The starting design is a 72-residue minibinder with three helices, and its target is an IclR-ED domain-containing protein from Comamonadaceae.

Target sequence: MISGGVWEQTGETVALLVHHGRERVCVAEMPSPQPLSFKRGVGHSESVIQGASGRAILAFVKDAASYLDGKVPPNQQPAYLEGLARIREAGYAISRDELIKGAVAMAVPFRAAGGKVMGSLVVYGPSARLDDARVQQIVALLLDASRELSAKAGATTD

Starting binder: MKKENLTEEEKERYELIYVIMYAIFIIFDKDEDEILKLFRKAMKYLGFEDEEEQKKLFEEGEKKFKELYKKR

Folding the sequences together gives this model.
């Protein structure tokens, strides 16, 4: 029996982003079923240096520092890279009020069978529904989904 | 072995397609008609706009994933 996916369990907007060059592109999204909801739309694209869904990718790319050239002032780059290191250690990224004021976004990477990051899975919604306890519950679901995706990717590469 | 004959771009393309399909199954659960709609839209943005090609990719991926999906 199928117990339900990330969208059903969170009740918030869930999106799948693909790493493309220096950007990430939304390739799938299901808006929250609740009356107050956020959505960005399939086809939406933004730089990987902004947002939880971008940093969840950037933390795991090779040569992340090269993405900062011309985008992050040189004197701010060390702190930025330390933030990516914390994301690598934790396995997820969170942003608050970054791209949308009043929004919280929670993201994990997803990878190919060889471990190469290919994109991110993100849940986002209004901060009014997403206190710290709820954010941690959603992060746990996202980390489980990330592990399942990696396991299934390994099973299909042959 | 034999997979090392594929270009890096070809390998990434196949892996991306299959990972997207798995992710859609896991994230958006249950309604296969909705899964197909999401898959077609994703393929369109990735440059696979031909509906016959989309159908072929979906069928190939679904065949590979059915036994794994049944464990859910």
């Amino acid at each position: 029996m199928i117990s339900g996916g990330v969208w059903e369990q969170t009740g918030e907007t869930v999106a799948l982003l693909v790493h493309h060059g220096r950007e990430r592109v939304c390739v799938a999204e299901m808006p929250s079923p609740q009356p107050l909801s956020f959505k960005r739309g399939v086809g939406h694209s933004e730089s990987v240096i902004q947002g939880a869904s971008g940093r969840a990718i950037l933390a795991f790319v090779k040569d992340a520092a090269s993405y900062l050239d011309g985008k992050v002032p040189p004197n701010q780059q060390p702190a930025y890279l330390e933030g990516l290191a914390r994301i690598r250690e934790a396995g997820y990224a969170i942003s608050r009020d970054e791209l949308i004021k009043g929004a919280v976004a929670m993201a994990v990477p997803f990878r190919a069978a060889g471990g190469k990051v290919m994109g991110s899975l993100v849940v986002y919604g209004p901060s009014a529904r997403l206190d710290d306890a709820r954010v941690q519950q959603i992060v746990a679901l996202l980390l489980d989904a990330s592990r399942e995706l990696s396991a299934k990717a390994g099973a299909t590469t042959d | 072995m034999k997979k090392e004959n594929l270009t890096e771009e070809e390998k990434e393309r196949y892996e991306l397609i299959y990972v997207i399909m798995y992710a859609i199954f896991i994230i958006f659960d249950k309604d296969e008609d909705e899964i197909l709609k999401l898959f077609r839209k994703a393929m369109k943005y990735l440059g696979f706009e031909d509906e016959e090609e989309q159908k072929k990719l979906f069928e190939e991926g679904e065949k590979k994933f059915k036994e794994l999906y049944k464990k859910r």

All structures and binding effects here are computed rather than measured, and they may be mistaken.

The binder's first helix lies across the target's strands and beside a target helix, setting Val19, Ile20, Ala23, Ile26 and Ile27 against a mostly hydrophobic surface. In the loop that follows, binder Phe28 meets target Trp7, Val14 and Met30. The second helix reaches target Val27, Val42 and Gly43, and the third touches target Lys152. Each mutant is compared with the reference, the best design so far, which begins as this one.

## Glu15 to Asp, Leu68 to Met

Binder Glu15, in the first helix, rests on target Ala112, and Leu68, in the third, rests on target Lys152. After both swaps, the predicted affinity is about the same, so neither is kept. The shorter Asp15 only grazes Ala112, while Met68 still meets Lys152. Each swap preserves the old residue's general character, which may explain the indifference.

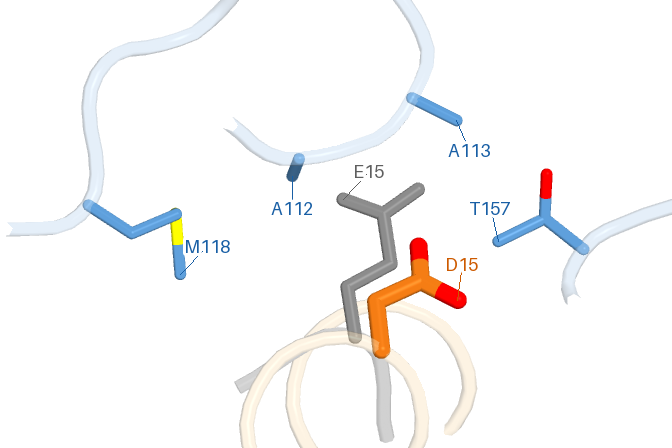
Glu15 to Asp near target Ala112, Ala113, Met118 and Thr157, with the old side chain gray, the new one orange and target residues blue. Throughout, dashed lines are the polar contacts of just the one model drawn; a bond that most other predictions lack is treated as absent in the text.

## Lys41 to Gln

Binder Lys41, in the second helix, just brushes target Val42. Taken alone, the Gln41 mutant is predicted to bind more tightly than the reference, and it becomes the new reference. Gln41 settles against Val42, and binder Leu46 picks up target Val18. A neutral amide probably lies against a hydrophobic side chain more comfortably than a charged amine does.

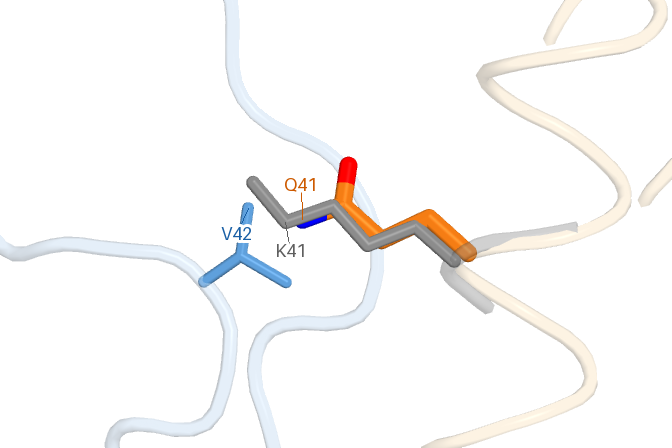
Lys41 to Gln beside target Val42.

## Ala23 to Gln

Binder Ala23 points from the first helix toward target Leu16 and Leu149. Changing it to Gln is likely a setback for predicted binding, and Ala stays. Gln23 reaches target Phe110 too, but binder Tyr22 loses target Glu148 and Lys152, and Gln41 leaves target Val42. The larger side chain may nudge the binder out of place while burying an amide among nonpolar groups.

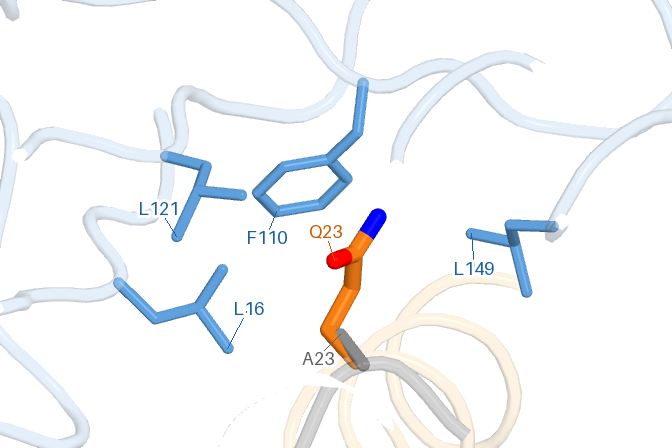
Ala23 to Gln among target Leu16, Phe110, Leu121 and Leu149.

## Phe28 to Met

In the reference, the binder's loop residue Phe28 touches target Trp7, Ala28, Glu29 and Met30. Replacing it with Met is predicted to be roughly binding-neutral, and the swap is not kept. Met28 holds on to Trp7 and Met30 and reaches target Glu8. A flexible hydrophobic chain can apparently stand in for the ring in this setting.

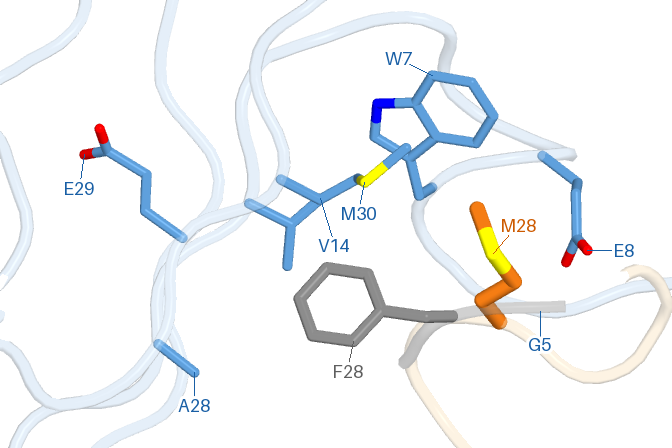
Phe28 to Met, with target Trp7, Glu8, Val14 and Met30 among the residues drawn.

## Ala23 to Met, Leu68 to Gln

Binder Ala23 sits on target Leu16 and Leu149, while Leu68 now only skims target Lys152. After these swaps, the computed affinity is lower, and both are dropped. Gln68 meets Lys152 and Met23 adds target Phe110 and Leu121, but binder Ile26 loses a backbone hydrogen bond to target Val6. Either swap could be responsible, though setbacks with both polar Gln and nonpolar Met suggest that position 23 is short of room.

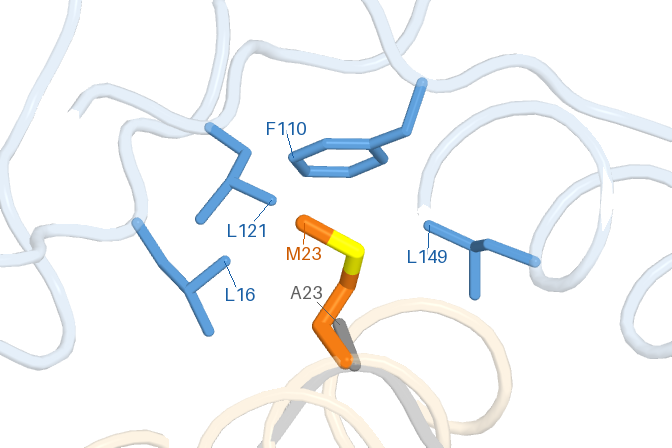
Ala23 to Met among target Leu16, Phe110, Leu121 and Leu149.

## Ile27 to Leu

Binder Ile27 ends the first helix, with its side chain on target Val14, Leu16 and Leu121 and its backbone hydrogen-bonded to that of target Val6 and Trp7. On its own, the Leu27 mutant is expected to bind far more tightly, and it takes over as the reference.

Leu27 keeps those interactions and also nestles against Val6, while binder Tyr22 gains a hydrogen bond to target Thr156. Leucine is the same size as isoleucine but branches one carbon farther from the backbone. That shape probably fits the pocket better and lets the helix settle.

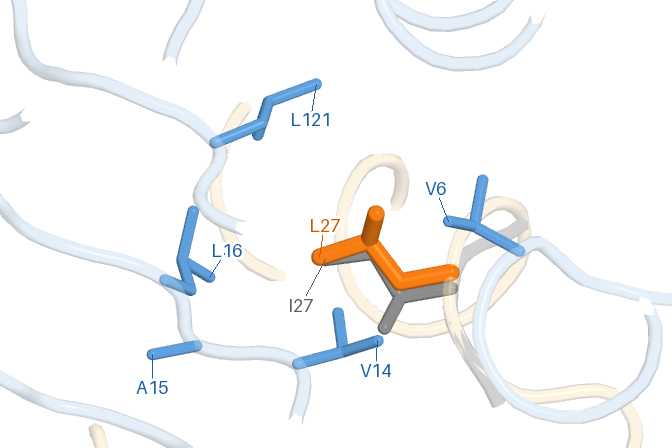
Ile27 to Leu among target Val6, Val14, Ala15, Leu16 and Leu121.

## Leu16 to Gln, Ala42 to Val

The binder's Leu16, in the first helix, covers target Val18 and Met118, and its Ala42, in the second, touches target Val27. The pair is predicted to be a step backward and is discarded. Binder Val42 still meets Val27, but Gln16 loses Val18, and binder Ile20, Ala23 and Ile24 each lose a partner. Poorer hydrophobic cover at 16 or extra bulk at 42 could account for this.

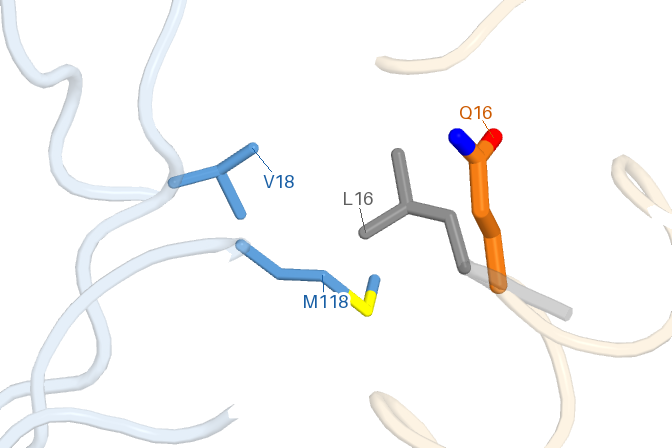
Binder Leu16 to Gln beside target Val18 and Met118.

## Asp29 to Thr, Gln41 to Trp

Binder Asp29, in the loop, touches target Gly4 and makes a backbone hydrogen bond to target Glu8, while Gln41 leans on target Val42. Applied to the reference, these swaps strongly disfavor predicted binding, and neither is retained. Trp41 spreads over target Val27, Val42 and Gly43. Thr29 touches Glu8 without the hydrogen bond, and binder Lys30 lets go of target Trp7 and Met30. The ring's added contacts may come at the loop's expense, though the two effects cannot be separated.

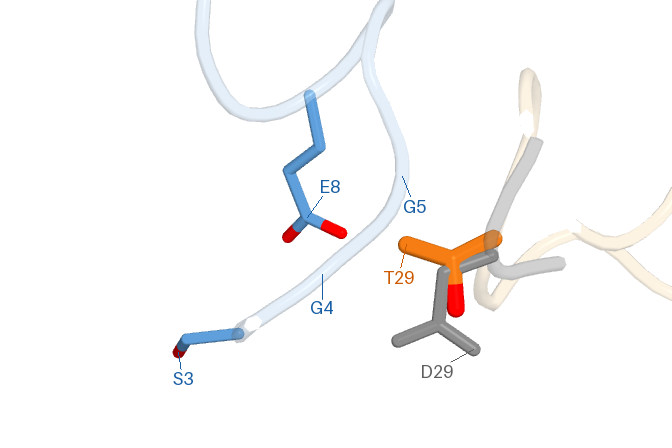
Asp29 to Thr near target Ser3, Gly4, Gly5 and Glu8.

## Ala42 to Leu, Tyr45 to Asp

On the binder's second helix, Ala42 faces target Val27, and Tyr45 lies over target Val42 and Gly43. After both swaps, the predicted affinity is far lower, and the reference stands. The mutant cannot be placed on the target with confidence, so its contacts are unknown. Leu may crowd a spot that Ala fits, or Asp may bring charge to a nonpolar patch.

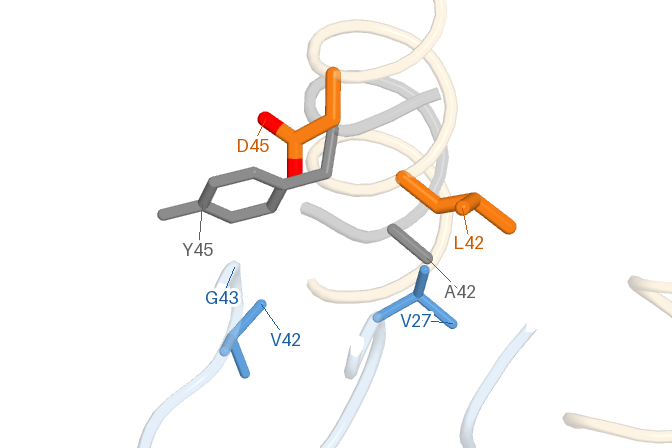
Tyr45 to Asp and Ala42 to Leu, laid onto the reference's pose near target Val27, Val42 and Gly43.

## Lys30 to Phe, Tyr45 to Phe

The binder's loop residue Lys30 lies along target Trp7 and Met30, and its Tyr45 covers target Val42 and Gly43. This double mutant is expected to bind about as tightly as the reference, and it is not adopted. Both phenylalanines keep their predecessors' partners. Unless the effects cancel, neither the lysine's charge nor the tyrosine's hydroxyl seems to matter much.

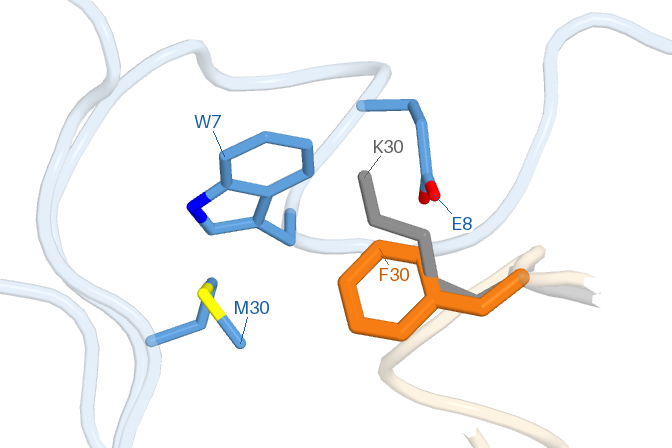
Lys30 to Phe near target Trp7, Glu8 and Met30.

## Ile26 to Ala, Arg72 to Glu

Binder Ile26 presses on Ala145, Glu148 and Leu149 of the target helix, while the terminal Arg72 has no lasting partner. Together the swaps are likely a major setback for modelled binding, and both are rejected. Ala26 keeps the backbone hydrogen bond to target Val6 but loses its hold on that helix, and Glu72 merely grazes target Met1. Lost packing at 26 is the more plausible cause, although the charge reversal is not tested separately.

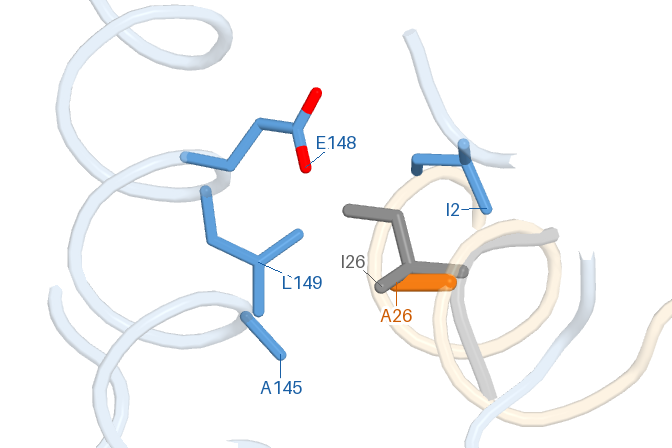
Ile26 to Ala near target Ile2, Ala145, Glu148 and Leu149.

## Leu27 to Phe, Asp29 to Ser

Binder Leu27 fills the pocket formed by target Val6, Val14, Leu16 and Leu121, and Asp29 meets target Gly4 and Glu8. Applied together, the swaps are predicted to weaken binding greatly, so the reference is unchanged. Phe27 keeps its backbone hydrogen bonds but loses Val14 and Leu16. Ser29 shifts to target Met30, and binder Phe28 and Lys30 both leave target Trp7. The ring may fit poorly and displace the loop, though Ser29 could also unsettle it.

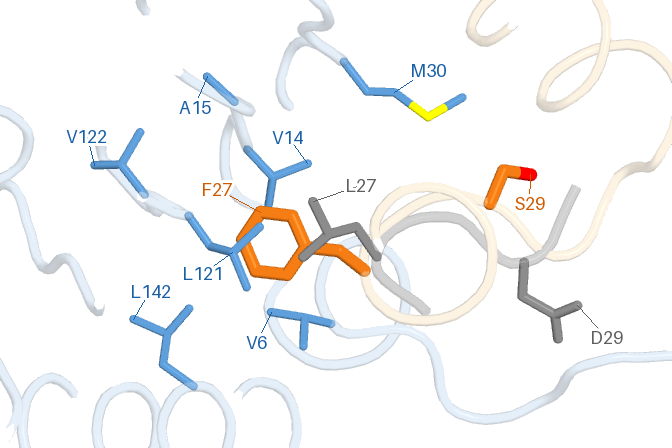
Leu27 to Phe and Asp29 to Ser, with target Val6, Val14, Met30 and Leu121 among the residues drawn.

## Glu60 to Asp

Binder Glu60, in the third helix, has no regular contact with the target. After the swap to Asp, the modelled affinity is lower, and Glu stays. Asp60 makes no contact either, yet binder Tyr22 loses its hydrogen bond to target Thr156. Local contacts do not explain this. Aspartate is less suited to helices than glutamate, so an effect through the binder's fold is possible.

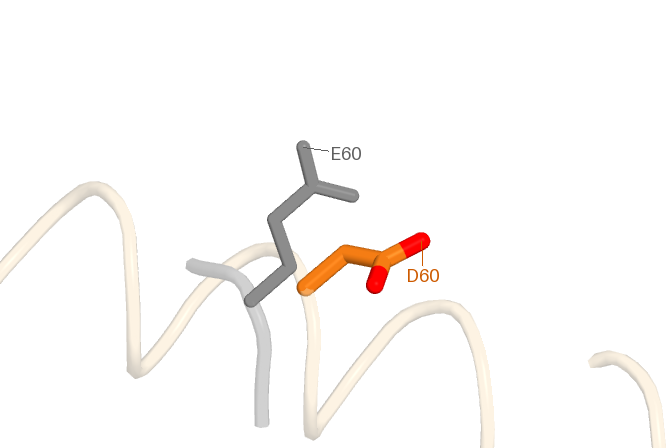
Glu60 to Asp, with no target residue close enough to be drawn.

## Ile26 to Leu

Binder Ile26 rests on target Ala145, Glu148 and Leu149. Taken alone, the Leu26 mutant is predicted to bind less tightly than the reference, and it is set aside. Leu26 has the same partners, but binder Tyr22 loses its hydrogen bond to target Thr156 and Phe65 parts from target Lys152. The altered branching probably changes how the helices meet: a swap that suits position 27 need not suit its neighbor.

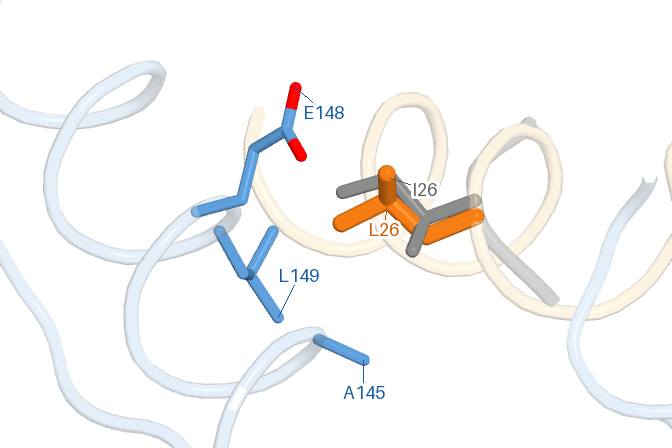
Ile26 to Leu against target Ala145, Glu148 and Leu149.

## Glu15 to Trp, Leu27 to Trp

Binder Glu15 touches target Ala112 and Thr157 and hydrogen-bonds to the backbone of target Ala113. Binder Leu27 occupies the pocket around target Val14 and Leu121. Putting Trp at both is expected to be a severe setback, and neither is carried forward. No reliable bound arrangement emerges. Tryptophan may overfill the pocket, but the change at 15 could contribute too.

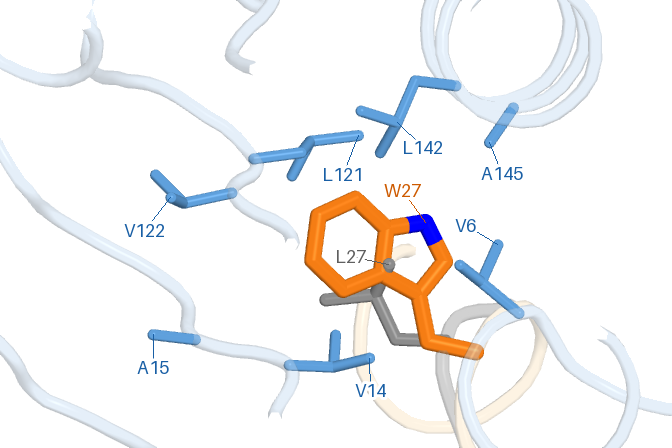
Leu27 to Trp, laid onto the reference's pose, with target Val6, Val14, Leu121 and Leu142 among the residues drawn.

## Leu27 to Tyr

Binder Leu27 is surrounded by target Val6, Val14, Leu16 and Leu121. Applied to the reference, Tyr strongly disfavors computed binding, and Leu remains. The mutant's position on the target is uncertain, and here a single swap is responsible. Alongside the Phe and Trp mutants, this suggests a pocket ill-shaped for aromatic rings, with a buried hydroxyl as a possible extra cost.

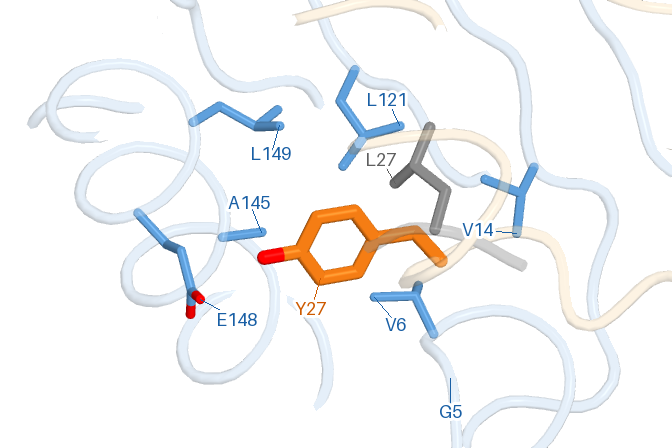
Leu27 to Tyr, with target Val6, Val14, Leu121 and Leu149 among the residues drawn.

## Ile24 to Leu, Phe28 to Met

Binder Ile24, in the first helix, touches target Ala28, and binder Phe28 lies against target Trp7, Val14 and Met30. After the two swaps, the expected affinity is much lower, and both are abandoned. Leu24 only brushes target Leu16 and Ala28, and Met28 retains just Met30. Because Met28 alone is neutral earlier, suspicion falls on Leu24 or the combination, although that comparison predates Leu27.

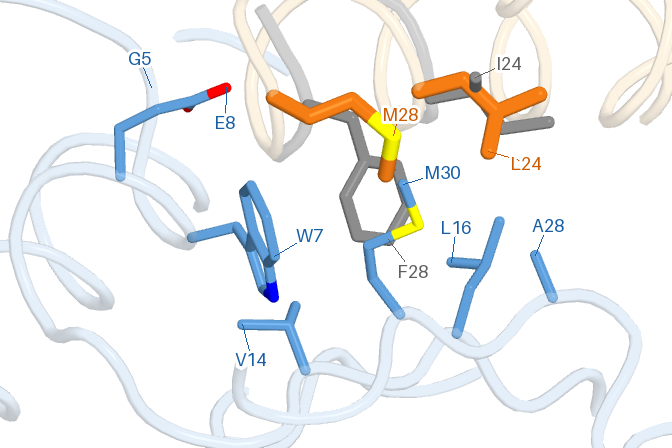
Phe28 to Met and Ile24 to Leu, with target Trp7, Val14, Leu16, Ala28 and Met30 among the residues drawn.

## Lys3 to Phe, Tyr45 to Val

Binder Lys3, near the N-terminus, has no persistent target contact in the reference, while Tyr45 covers target Val42 and Gly43. This mutant is predicted to bind more tightly, and it becomes the reference with both swaps. Phe3 also stays clear of the target. Val45 keeps Gly43 and trades target Val42 for Val27. A compact hydrophobic side chain may let the second helix sit more snugly, but neither swap is tested alone.

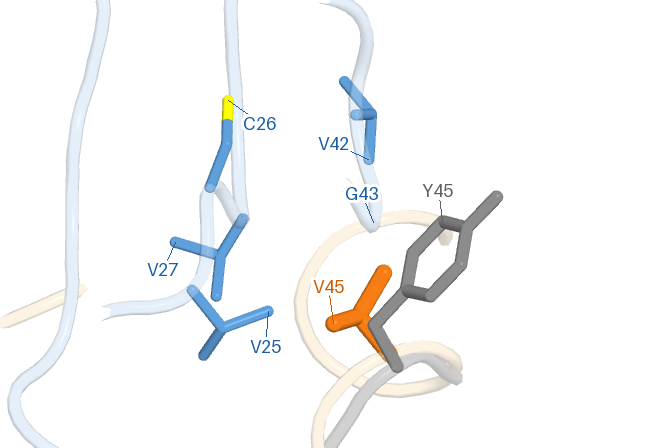
Tyr45 to Val near target Val25, Cys26, Val27, Val42 and Gly43.

## What the target wants

The best design carries Lys3 to Phe, Ile27 to Leu, Lys41 to Gln and Tyr45 to Val. It is predicted to bind far better than the start, with a confidently modelled interface.

Final binder: MKFENLTEEEKERYELIYVIMYAIFILFDKDEDEILKLFRQAMKVLGFEDEEEQKKLFEEGEKKFKELYKKR

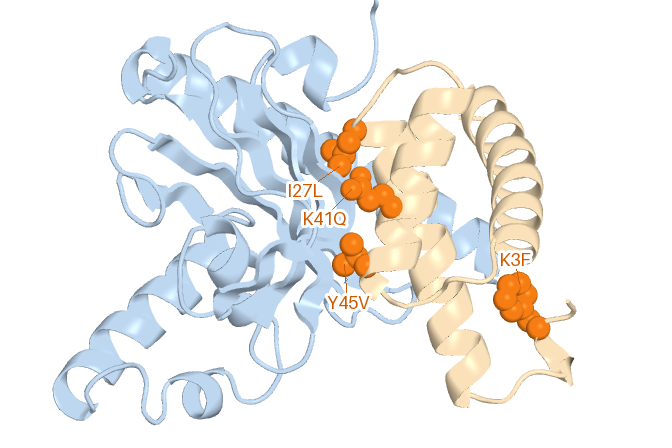
The final complex, with the target pale blue, the binder pale orange and side chains that differ from the start as orange spheres.

The predictions favor a closely fitted hydrophobic face on the binder's first helix. They prefer Leu at 27, for the pocket around target Val6, Val14 and Leu121, with its backbone bonded to target Val6 and Trp7. They favor Ile at 26 against the target helix and a small Ala at 23. Mutants with paired swaps also support keeping Leu16 and Ile24. Binder Tyr22's hydrogen bond to target Thr156 arrives with the largest gain and vanishes in several mutants predicted to be weaker, so it seems worth preserving.

In the binder's loop, the predictions support a hydrophobic residue at 28 against target Trp7 and Met30, and Asp at 29, though that position is only changed in pairs. On the second helix, facing target Val27, Val42 and Gly43, they favor neutral Gln at 41 and, more tentatively, Ala at 42 and Val at 45.

They argue against aromatic rings at binder position 27, long side chains at 23 and, less certainly, a small residue at 26 or a charge at 45. Extra contacts repeatedly accompany weaker predicted binding, so a side chain is best judged by whether it fits while leaving its neighbors' interactions intact.